Antibody Fv designs against a ubiquitin-like domain

The target is a ubiquitin-like domain-containing protein from Mesangiospermae.

Target sequence: MKVTVVSRSGRELVKGGLELNDSASVADLQEAIYKRTKKFYPSRQRLTLPLPPGSKDRPIVLNYKKSLKDYCDGNSDNITVVFKDLGPQVSYARFFSGSTWVL

Starting Fv, numbered sequentially along each chain: VH: EVQLQESGPSLVKPSQTLSLTCSVTGDSISSGEWSWIRKFPGNKLEYMGYIIFKGYTYYHPSLKSRISITRDTSKNQHYLQLSSVTTEDTATYYCANEDFDYWGEGTLVTVSA VL: DIVLTQSPATLSVTPGDSVSLSCRASQSVDKELHWYQQKSHESPRLLIKYASTRESGIPSRFSGSGSGTDFTLSINSVETEDFGMYFCQQDLSYPYTFGGGTKLEIK

Predicted starting complex, target first:
């Protein structure tokens, strides 16, 4: 399957897109983006489905555990995803009691 | 419509920890990216950092040793803590949503003995 | 860090004048550049996103152009409500950064 990865402004992040197995997960896409960019490791990536221009809807965030085909139309071998860099990440999950941080 | 409101003390002594709350209505902080920005005297804006829906955080490198951003999703609030403050941390503090199209009203925090 | 340099620092005009505000980036930010207005005692207000896209509810006298390193906010026929501070901001690369601002004031 062909994956086109674009920035929020519409520019291709990965020139020519990515070819992945039809059974590939979102996590597999994230690793492929990392290998091609050498910068954006998976936890630095926010991947969403495109929205129509001018939409105020909240975009669908791709779940790393799901297959890419879960986000395609049933007969499509192509998908476009929107990339946002989340910046360098703190390695640890925070506890959501409001009391603890880690580096 | 999304609304954000900062709250906390307006005066903090040097060396103490500055603690602020951002209360959000009209959206859930369980999703999206929630940011803190400050404006210094003289109109200089500084992006401080964020917390995202997975609980991951990003901090400005100059603040990394002193800053903490946390959240309580049950209260729909996120929090800023800045430790070891000096008078140079005197600023108006804002919280904002992911696209910066919604900002809180801002709260002036003065660091003074 | 990507430095955004705004010029001029202050722009004194009469209502009805048309003006252009400059923002220059120290390296390419593609089109990931946004413009904000901040009036006295108010929070920043998003005007233009992605260099040229006007935010909903923003008057058509505001327009943006540019890509890469050179960006312009244009105000056609300034109204009295337009006086205040204008900031550019990039979100291509962390840390996100703001320009130093341009003060638009009455002559």
């Amino acid at each position: 399957m062909k994956v086109t990865v674009v920035s929020r402004s519409g520019r291709e992040l990965v020139k020519g897109g990515l070819e992945l197995n039809d059974s590939a997960s979102v996590a597999d896409l994230q690793e492929a983006i990392y290998k091609r960019t050498k910068k954006f490791y998976p936890s630095r990536q926010r991947l969403t489905l495109p929205l129509p221009p001018g939409s105020k809807d909240r975009p669908i965030v791709l779940n790393y555990k799901k297959s890419l085909k879960d986000y395609c139309d049933g007969n499509s071998d192509n998908i476009t995803v929107v990339f946002k860099d989340l910046g360098p990440q703190v390695s640890y999950a925070r506890f959501f009691s409001g009391s603890t941080w880690v580096l | 419509e999304v609304q954000l409101q900062e709250s906390g003390p307006s005066l903090v002594k040097p060396s103490q920890t500055l603690s602020l709350t951002c209360s959000v209505t009209g959206d859930s902080i369980s999703s999206g990216e929630w940011s803190w920005i400050r404006k210094f005297p003289g109109n200089k804006l500084e992006y401080m950092g964020y917390i995202i829906f997975k609980g991951y955080t990003y901090y400005h490198p100059s603040l990394k040793s002193r800053i903490s951003i946390t959240r309580d999703t049950s209260k729909n609030q996120h929090y800023l803590q800045l430790s070891s403050v000096t008078t140079e941390d005197t600023a108006t503090y804002y919280c904002a949503n992911e696209d910066f199209d919604y900002w809180g009203e801002g709260t002036l925090v003065t660091v003074s003995a | 860090d990507i430095v955004l340099t705004q010029s001029p620092a202050t722009l004194s005009v009469t209502p009805g004048d048309s003006v252009s505000l400059s923002c220059r980036a120290s390296q390419s930010v593609d089109k990931e550049l946004h413009w904000y207005q901040q009036k006295s005692h108010e929070s920043p207000r998003l005007l233009i996103k992605y260099a040229s896209t006007r935010e909903s509810g923003i008057p058509s006298r505001f327009s943006g152009s540019g890509s890469g390193t050179d960006f312009t906010l244009s105000i056609n026929s300034v109204e009295t409500e337009d006086f205040g501070m204008y900031f550019c901001q990039q979100d291509l690369s962390y840390p996100y950064t703001f320009g130093g601002g341009t003060k638009l004031e009455i002559k």

Every structure and binding effect described here is a computational prediction, not a measurement.

Engineered into the starting design, the heavy-chain Y56R mutation is predicted to loosen binding greatly. The tyrosine, in CDR-H2, only grazes target S43 and Q89, and with arginine the complex cannot be placed reliably. Such light contacts do not explain so large a loss. The starting sequence remains the working design.

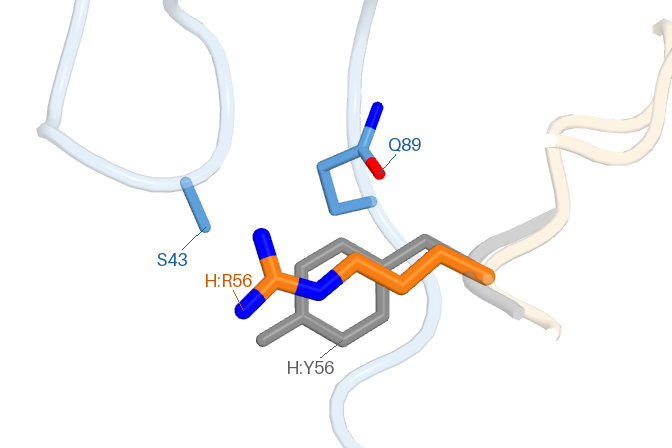
Heavy-chain Y56R, laid onto the earlier design's pose near target S43 and Q89, with the old side chain gray, the new one orange and target residues blue. Dashes in these pictures mark polar contacts in a single prediction; some don't hold up in repeat predictions, and the text doesn't count them.

The next design combines heavy-chain E33A+K54D with light-chain E55L, and is predicted to bind far more weakly than the working design. Heavy-chain E33 in CDR-H1 and light-chain E55 in CDR-L2 give up salt bridges to target K84 and K56, respectively, while heavy-chain K54 in CDR-H2 has no stable contact to lose. No dependable binding mode emerges. The lost charge pairing may contribute, but the mutations cannot be judged separately, and all are dropped.

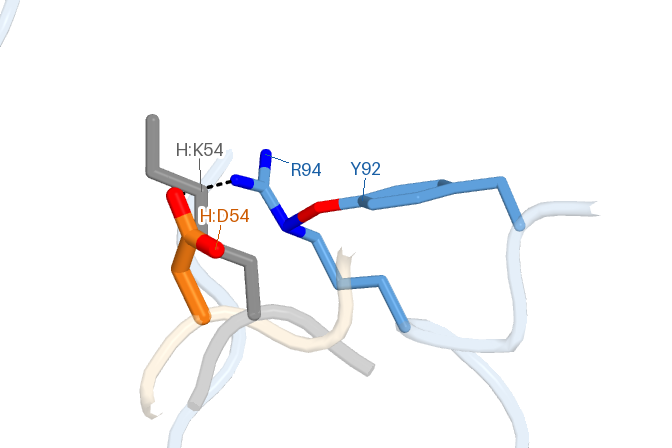
Heavy-chain K54D, with target Y92 and R94.

The heavy-chain I52M mutant should bind more avidly than the working design. Isoleucine in this CDR-H2 position rests against target L86, whereas methionine only brushes it. Nearby, heavy-chain Y56 now meets target L103, and heavy-chain T57 forms a backbone hydrogen bond with target V90. The gain may therefore come from a flexible, unbranched side chain letting the loop settle differently. I52M joins the working design.

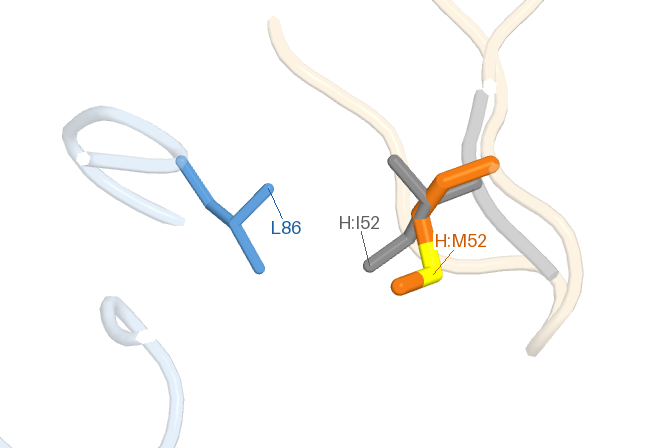
Heavy-chain I52M, with target L86.

Introduced together, light-chain Y50F+E55I+D91Y are predicted to loosen binding. In CDR-L2, F50 lies against target R8 and S9 just as the tyrosine does, but I55 loses the salt bridge to target K56. In CDR-L3, Y91 keeps a backbone hydrogen bond to target R8 while exchanging the salt bridge for ring contact. The heavy-chain contacts with target L103 and V90 also disappear. Removing acids that face basic residues is a plausible cost, and the working design is unchanged.

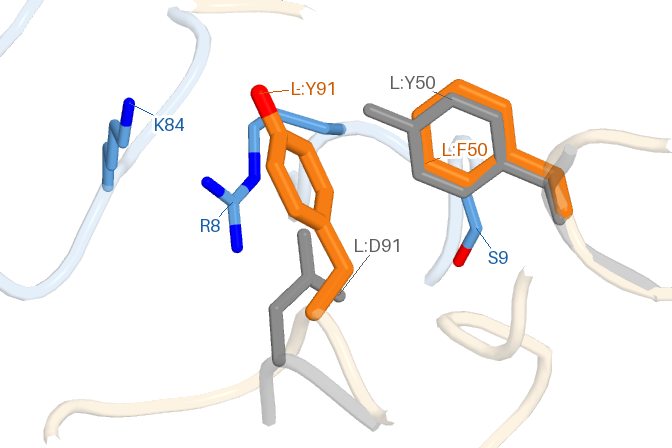
Light-chain Y50F+D91Y, with target R8, S9 and K84.

Heavy-chain S31W+K54D+Y56R gives a binder predicted to bind more strongly than the working design. In CDR-H1, S31 reaches only target R58, while tryptophan spreads across R46, R58, P59 and V61, a surface whose arginine stems and nonpolar side chains suit a broad ring. Heavy-chain R56 trades contact with target L103 for a hydrogen bond to the backbone of S43, and D54 stays out of contact. The Fv also repositions: heavy-chain E98 gains a salt bridge to target R8 as light-chain E32 loses its own, and heavy-chain D27 parts from target R58.

All three mutations carry forward. W31 is a tempting explanation, but it is not isolated. Y56R, so costly alone in the starting design, evidently depends on its surroundings.

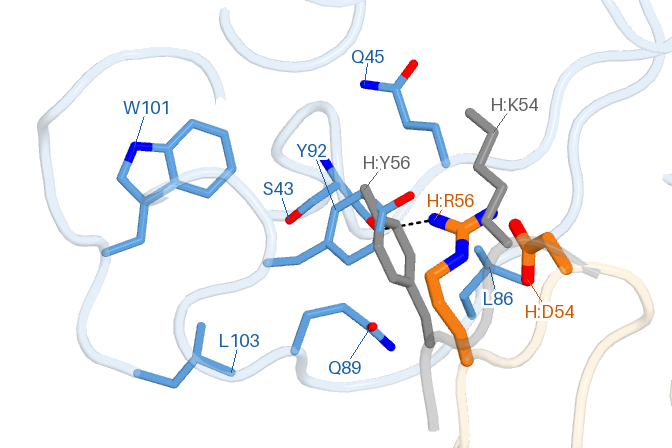
Heavy-chain Y56R+K54D, with target S43, Q45, L86, Q89, Y92, W101 and L103.

The mutant carrying heavy-chain G32H+F53Y and light-chain D91G should bind less avidly than the working design. Heavy-chain H32 reaches target R58, where the glycine merely skirts R46, but neighboring W31 loses its hold on target R46, P59 and V61. Heavy-chain Y53 keeps the phenylalanine's contact with target V61. Light-chain G91 offers target R8 a backbone hydrogen bond in place of a salt bridge. Either the displaced tryptophan or the missing acid could matter, and none of these mutations is kept.

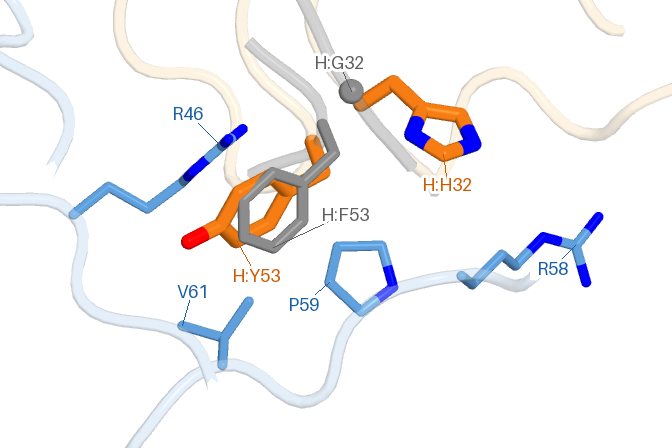
Heavy-chain F53Y+G32H, with target R46, R58, P59 and V61.

Engineered into the working design, heavy-chain Y50I is predicted to loosen binding sharply. This CDR-H2 tyrosine leans on target L86 and hydrogen bonds to its backbone, and with isoleucine the model finds no convincing arrangement of the complex. Isoleucine cannot make that bond, and its branched, nonpolar shape may fit the site poorly in this setting. Y50 stays for now.

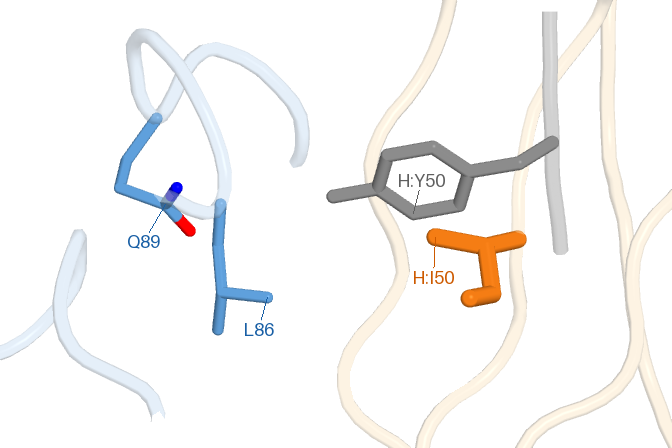
Heavy-chain Y50I, with target L86 and Q89.

With light-chain S93D, the binder is predicted to bind more strongly than the working design. The CDR-L3 serine has no lasting contact, whereas aspartate forms salt bridges with target K39 and R44. It also sits near the negatively charged target D85, but attraction to the basic residues appears to outweigh that repulsion. S93D is carried forward.

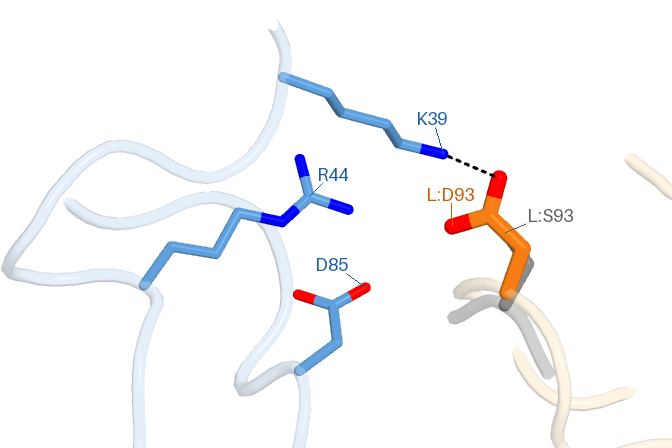
Light-chain S93D, with target K39, R44 and D85.

The heavy-chain S30A mutant should bind about as well as the working design. Serine and alanine alike only skim target R58 from CDR-H1, so the hydroxyl seems to add little here. The working design retains S30.

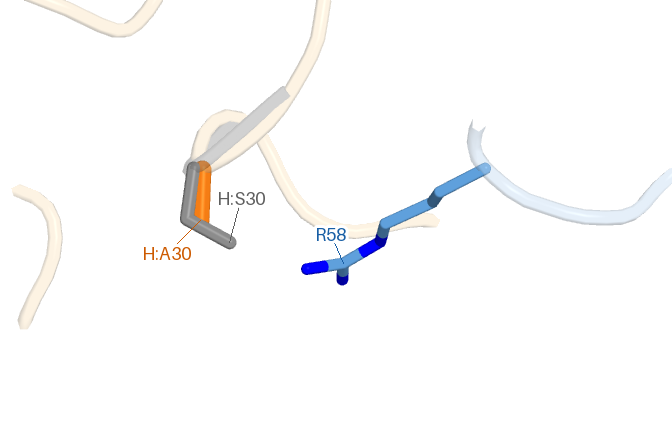
Heavy-chain S30A, with target R58.

Introduced alone, heavy-chain E33A is predicted to roughly preserve binding. The glutamate lies along target K84 and forms a salt bridge with it, while alanine just grazes target R46. Heavy-chain M52 and R56 gain contact with target R46 and L86, respectively, which may compensate. The salt bridge is thus dispensable in this background, suggesting that E33A need not be the cause of the earlier combined loss. With no gain, E33 is kept.

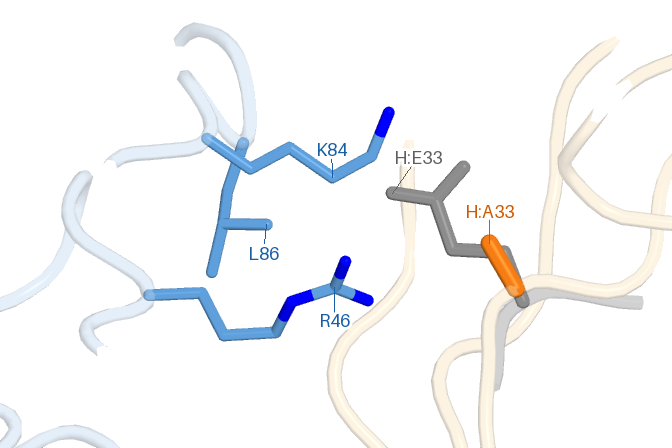
Heavy-chain E33A, with target R46, K84 and L86.

Next comes heavy-chain R56I with light-chain D30Y+Y96W, a design predicted to bind more weakly than the working design. Heavy-chain I56 cannot hydrogen bond to the backbone of target S43 and only brushes L86 and Q89. In CDR-L1, Y30 still lies against target R11 but lacks the salt bridge, and in CDR-L3, W96 loses the tyrosine's hydrogen bond to target K84. Each mutation removes a polar interaction, so the cost may be shared. All are set aside.

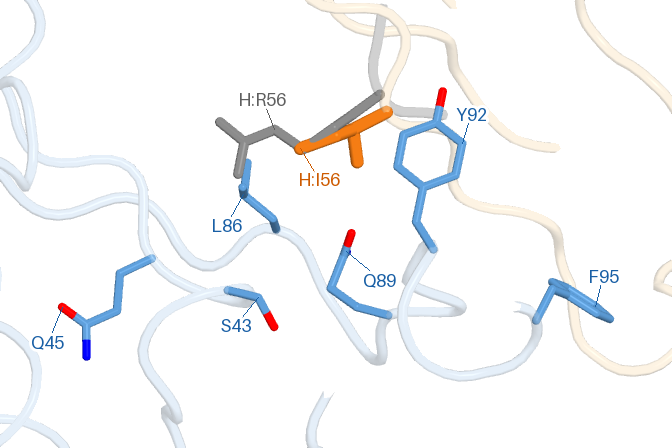
Heavy-chain R56I, with target S43, Q45, L86, Q89, Y92 and F95.

The heavy-chain Y50N+M52N+D99Y mutant should bind more avidly than the working design. N50 gives up the tyrosine's interactions with target L86, while N52 maintains contact with L86 and adds a hydrogen bond to target R46. In CDR-H3, Y99 loses the aspartate's salt bridge to target R8 and hardly reaches it. Elsewhere in the heavy chain, F53 gains contact with target R46, and R56 now touches target L86 and hydrogen bonds to the backbone of Q45.

Smaller polar residues may let CDR-H2 sit closer, although no mutation can be credited alone. The tyrosine at position 50 is clearly replaceable here, so its lost hydrogen bond is an incomplete explanation for Y50I. All three mutations enter the working design.

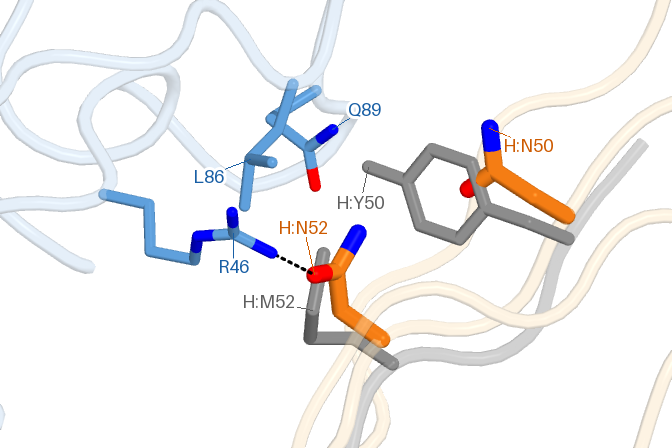
Heavy-chain M52N+Y50N, with target R46, L86 and Q89.

Engineered into this working design, heavy-chain R56W is predicted to loosen binding greatly. Arginine hydrogen bonds to the backbone of target S43 and Q45 and rests on L86, whereas tryptophan lies against target R94 instead. Heavy-chain W31 also slips off target R46 and T48, and heavy-chain S30 loses a hydrogen bond it has acquired to target R58. In this pose the site seems to call for arginine's reach and multiple donors, so R56 stays.

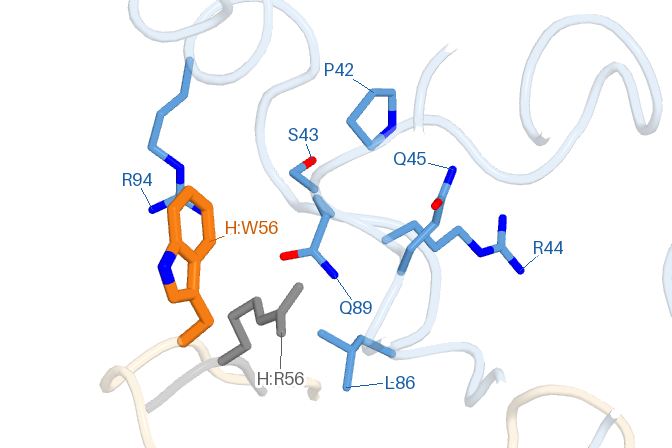
Heavy-chain R56W, with target P42, S43, R44, Q45, L86, Q89 and R94.

Combining heavy-chain F53I+R56T with light-chain Y96A gives a binder predicted to bind more weakly than the working design. Heavy-chain I53 keeps contact with target R46 but not V61. Heavy-chain T56 loses the backbone hydrogen bonds and only skims target Q89, while light-chain A96 cannot hydrogen bond to target K84. Heavy-chain S30 and W31 lose the same contacts as with R56W. The shorter side chains probably leave these sites underfilled, and the combination is dropped.

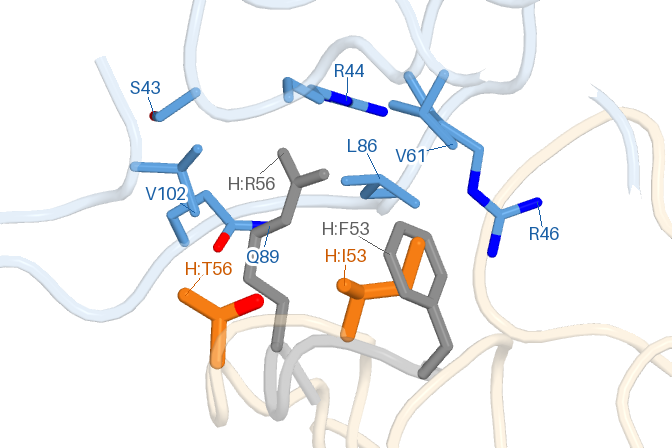
Heavy-chain R56T+F53I, with target S43, R44, R46, V61, L86, Q89 and V102.

The heavy-chain G32F mutant should bind much as the working design does. Where glycine scarcely meets target R46, phenylalanine covers target D57, R58 and P59. Heavy-chain D27 regains its salt bridge to target R58, and heavy-chain Y99 reaches target K56. However, heavy-chain W31 again leaves target R46 and T48, and S30 loses its hydrogen bond. The added bulk appears to exchange one set of contacts for another, so G32 remains.

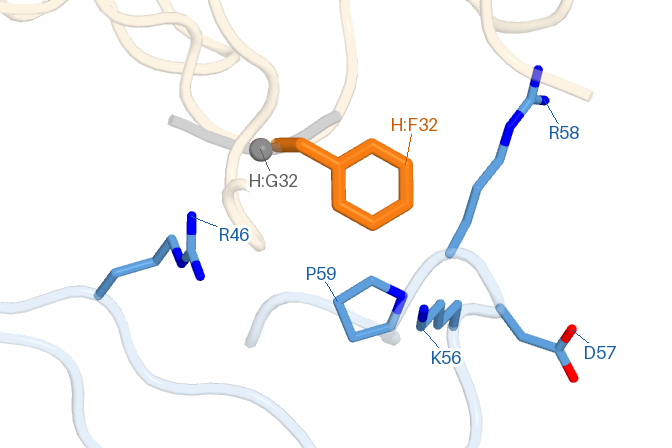
Heavy-chain G32F, with target R46, K56, D57, R58 and P59.

The best design overall carries heavy-chain S31W+Y50N+I52N+K54D+Y56R+D99Y and light-chain S93D. It is predicted to bind far more strongly than the starting design, with a confidently modelled interface.

Final sequence: VH: EVQLQESGPSLVKPSQTLSLTCSVTGDSISWGEWSWIRKFPGNKLEYMGNINFDGRTYYHPSLKSRISITRDTSKNQHYLQLSSVTTEDTATYYCANEYFDYWGEGTLVTVSA VL: DIVLTQSPATLSVTPGDSVSLSCRASQSVDKELHWYQQKSHESPRLLIKYASTRESGIPSRFSGSGSGTDFTLSINSVETEDFGMYFCQQDLDYPYTFGGGTKLEIK

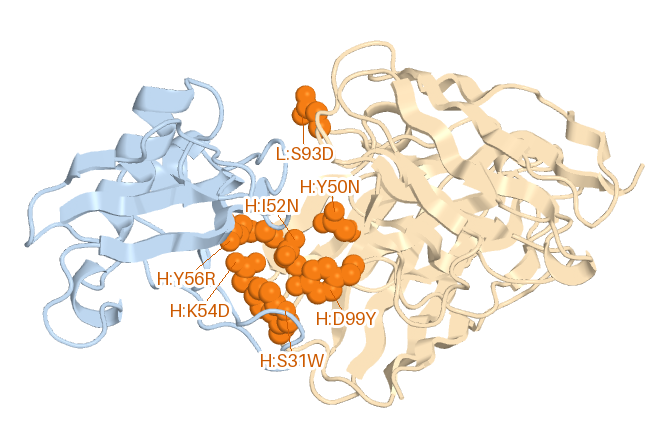
The final complex, with the target pale blue, the binder pale orange and side chains that differ from the start shown as orange spheres.

The predictions favor acids facing this target's basic loops: light-chain D91 and heavy-chain E98 at target R8, light-chain D30 and E32 at R11, and light-chain D93 at K39. Of these, only D93 is supported by a single mutation. Not every salt bridge is needed, since heavy-chain E33 can go at little predicted cost and D99 is absent from the best design.

They also favor aromatic rings at heavy-chain 31 and 53, over the target surface around R46 and V61. Light-chain Y94 covers target D85 through G87, and its hydroxyl and that of Y96 suit target K84. In CDR-H2, the favored arrangement is small polar residues at 50 and 52 with arginine at 56 reaching the backbone of target S43 and Q45. That arginine is favored only in the remodelled interface, not alone in the starting design.

The predictions argue against replacing heavy-chain R56 once it is seated, especially with tryptophan, and against isoleucine at heavy-chain 50. Combinations that remove light-chain D91, E55 or Y96 fare poorly, though none isolates those residues. Extra bulk at heavy-chain 32 tends to displace W31 without a predicted gain.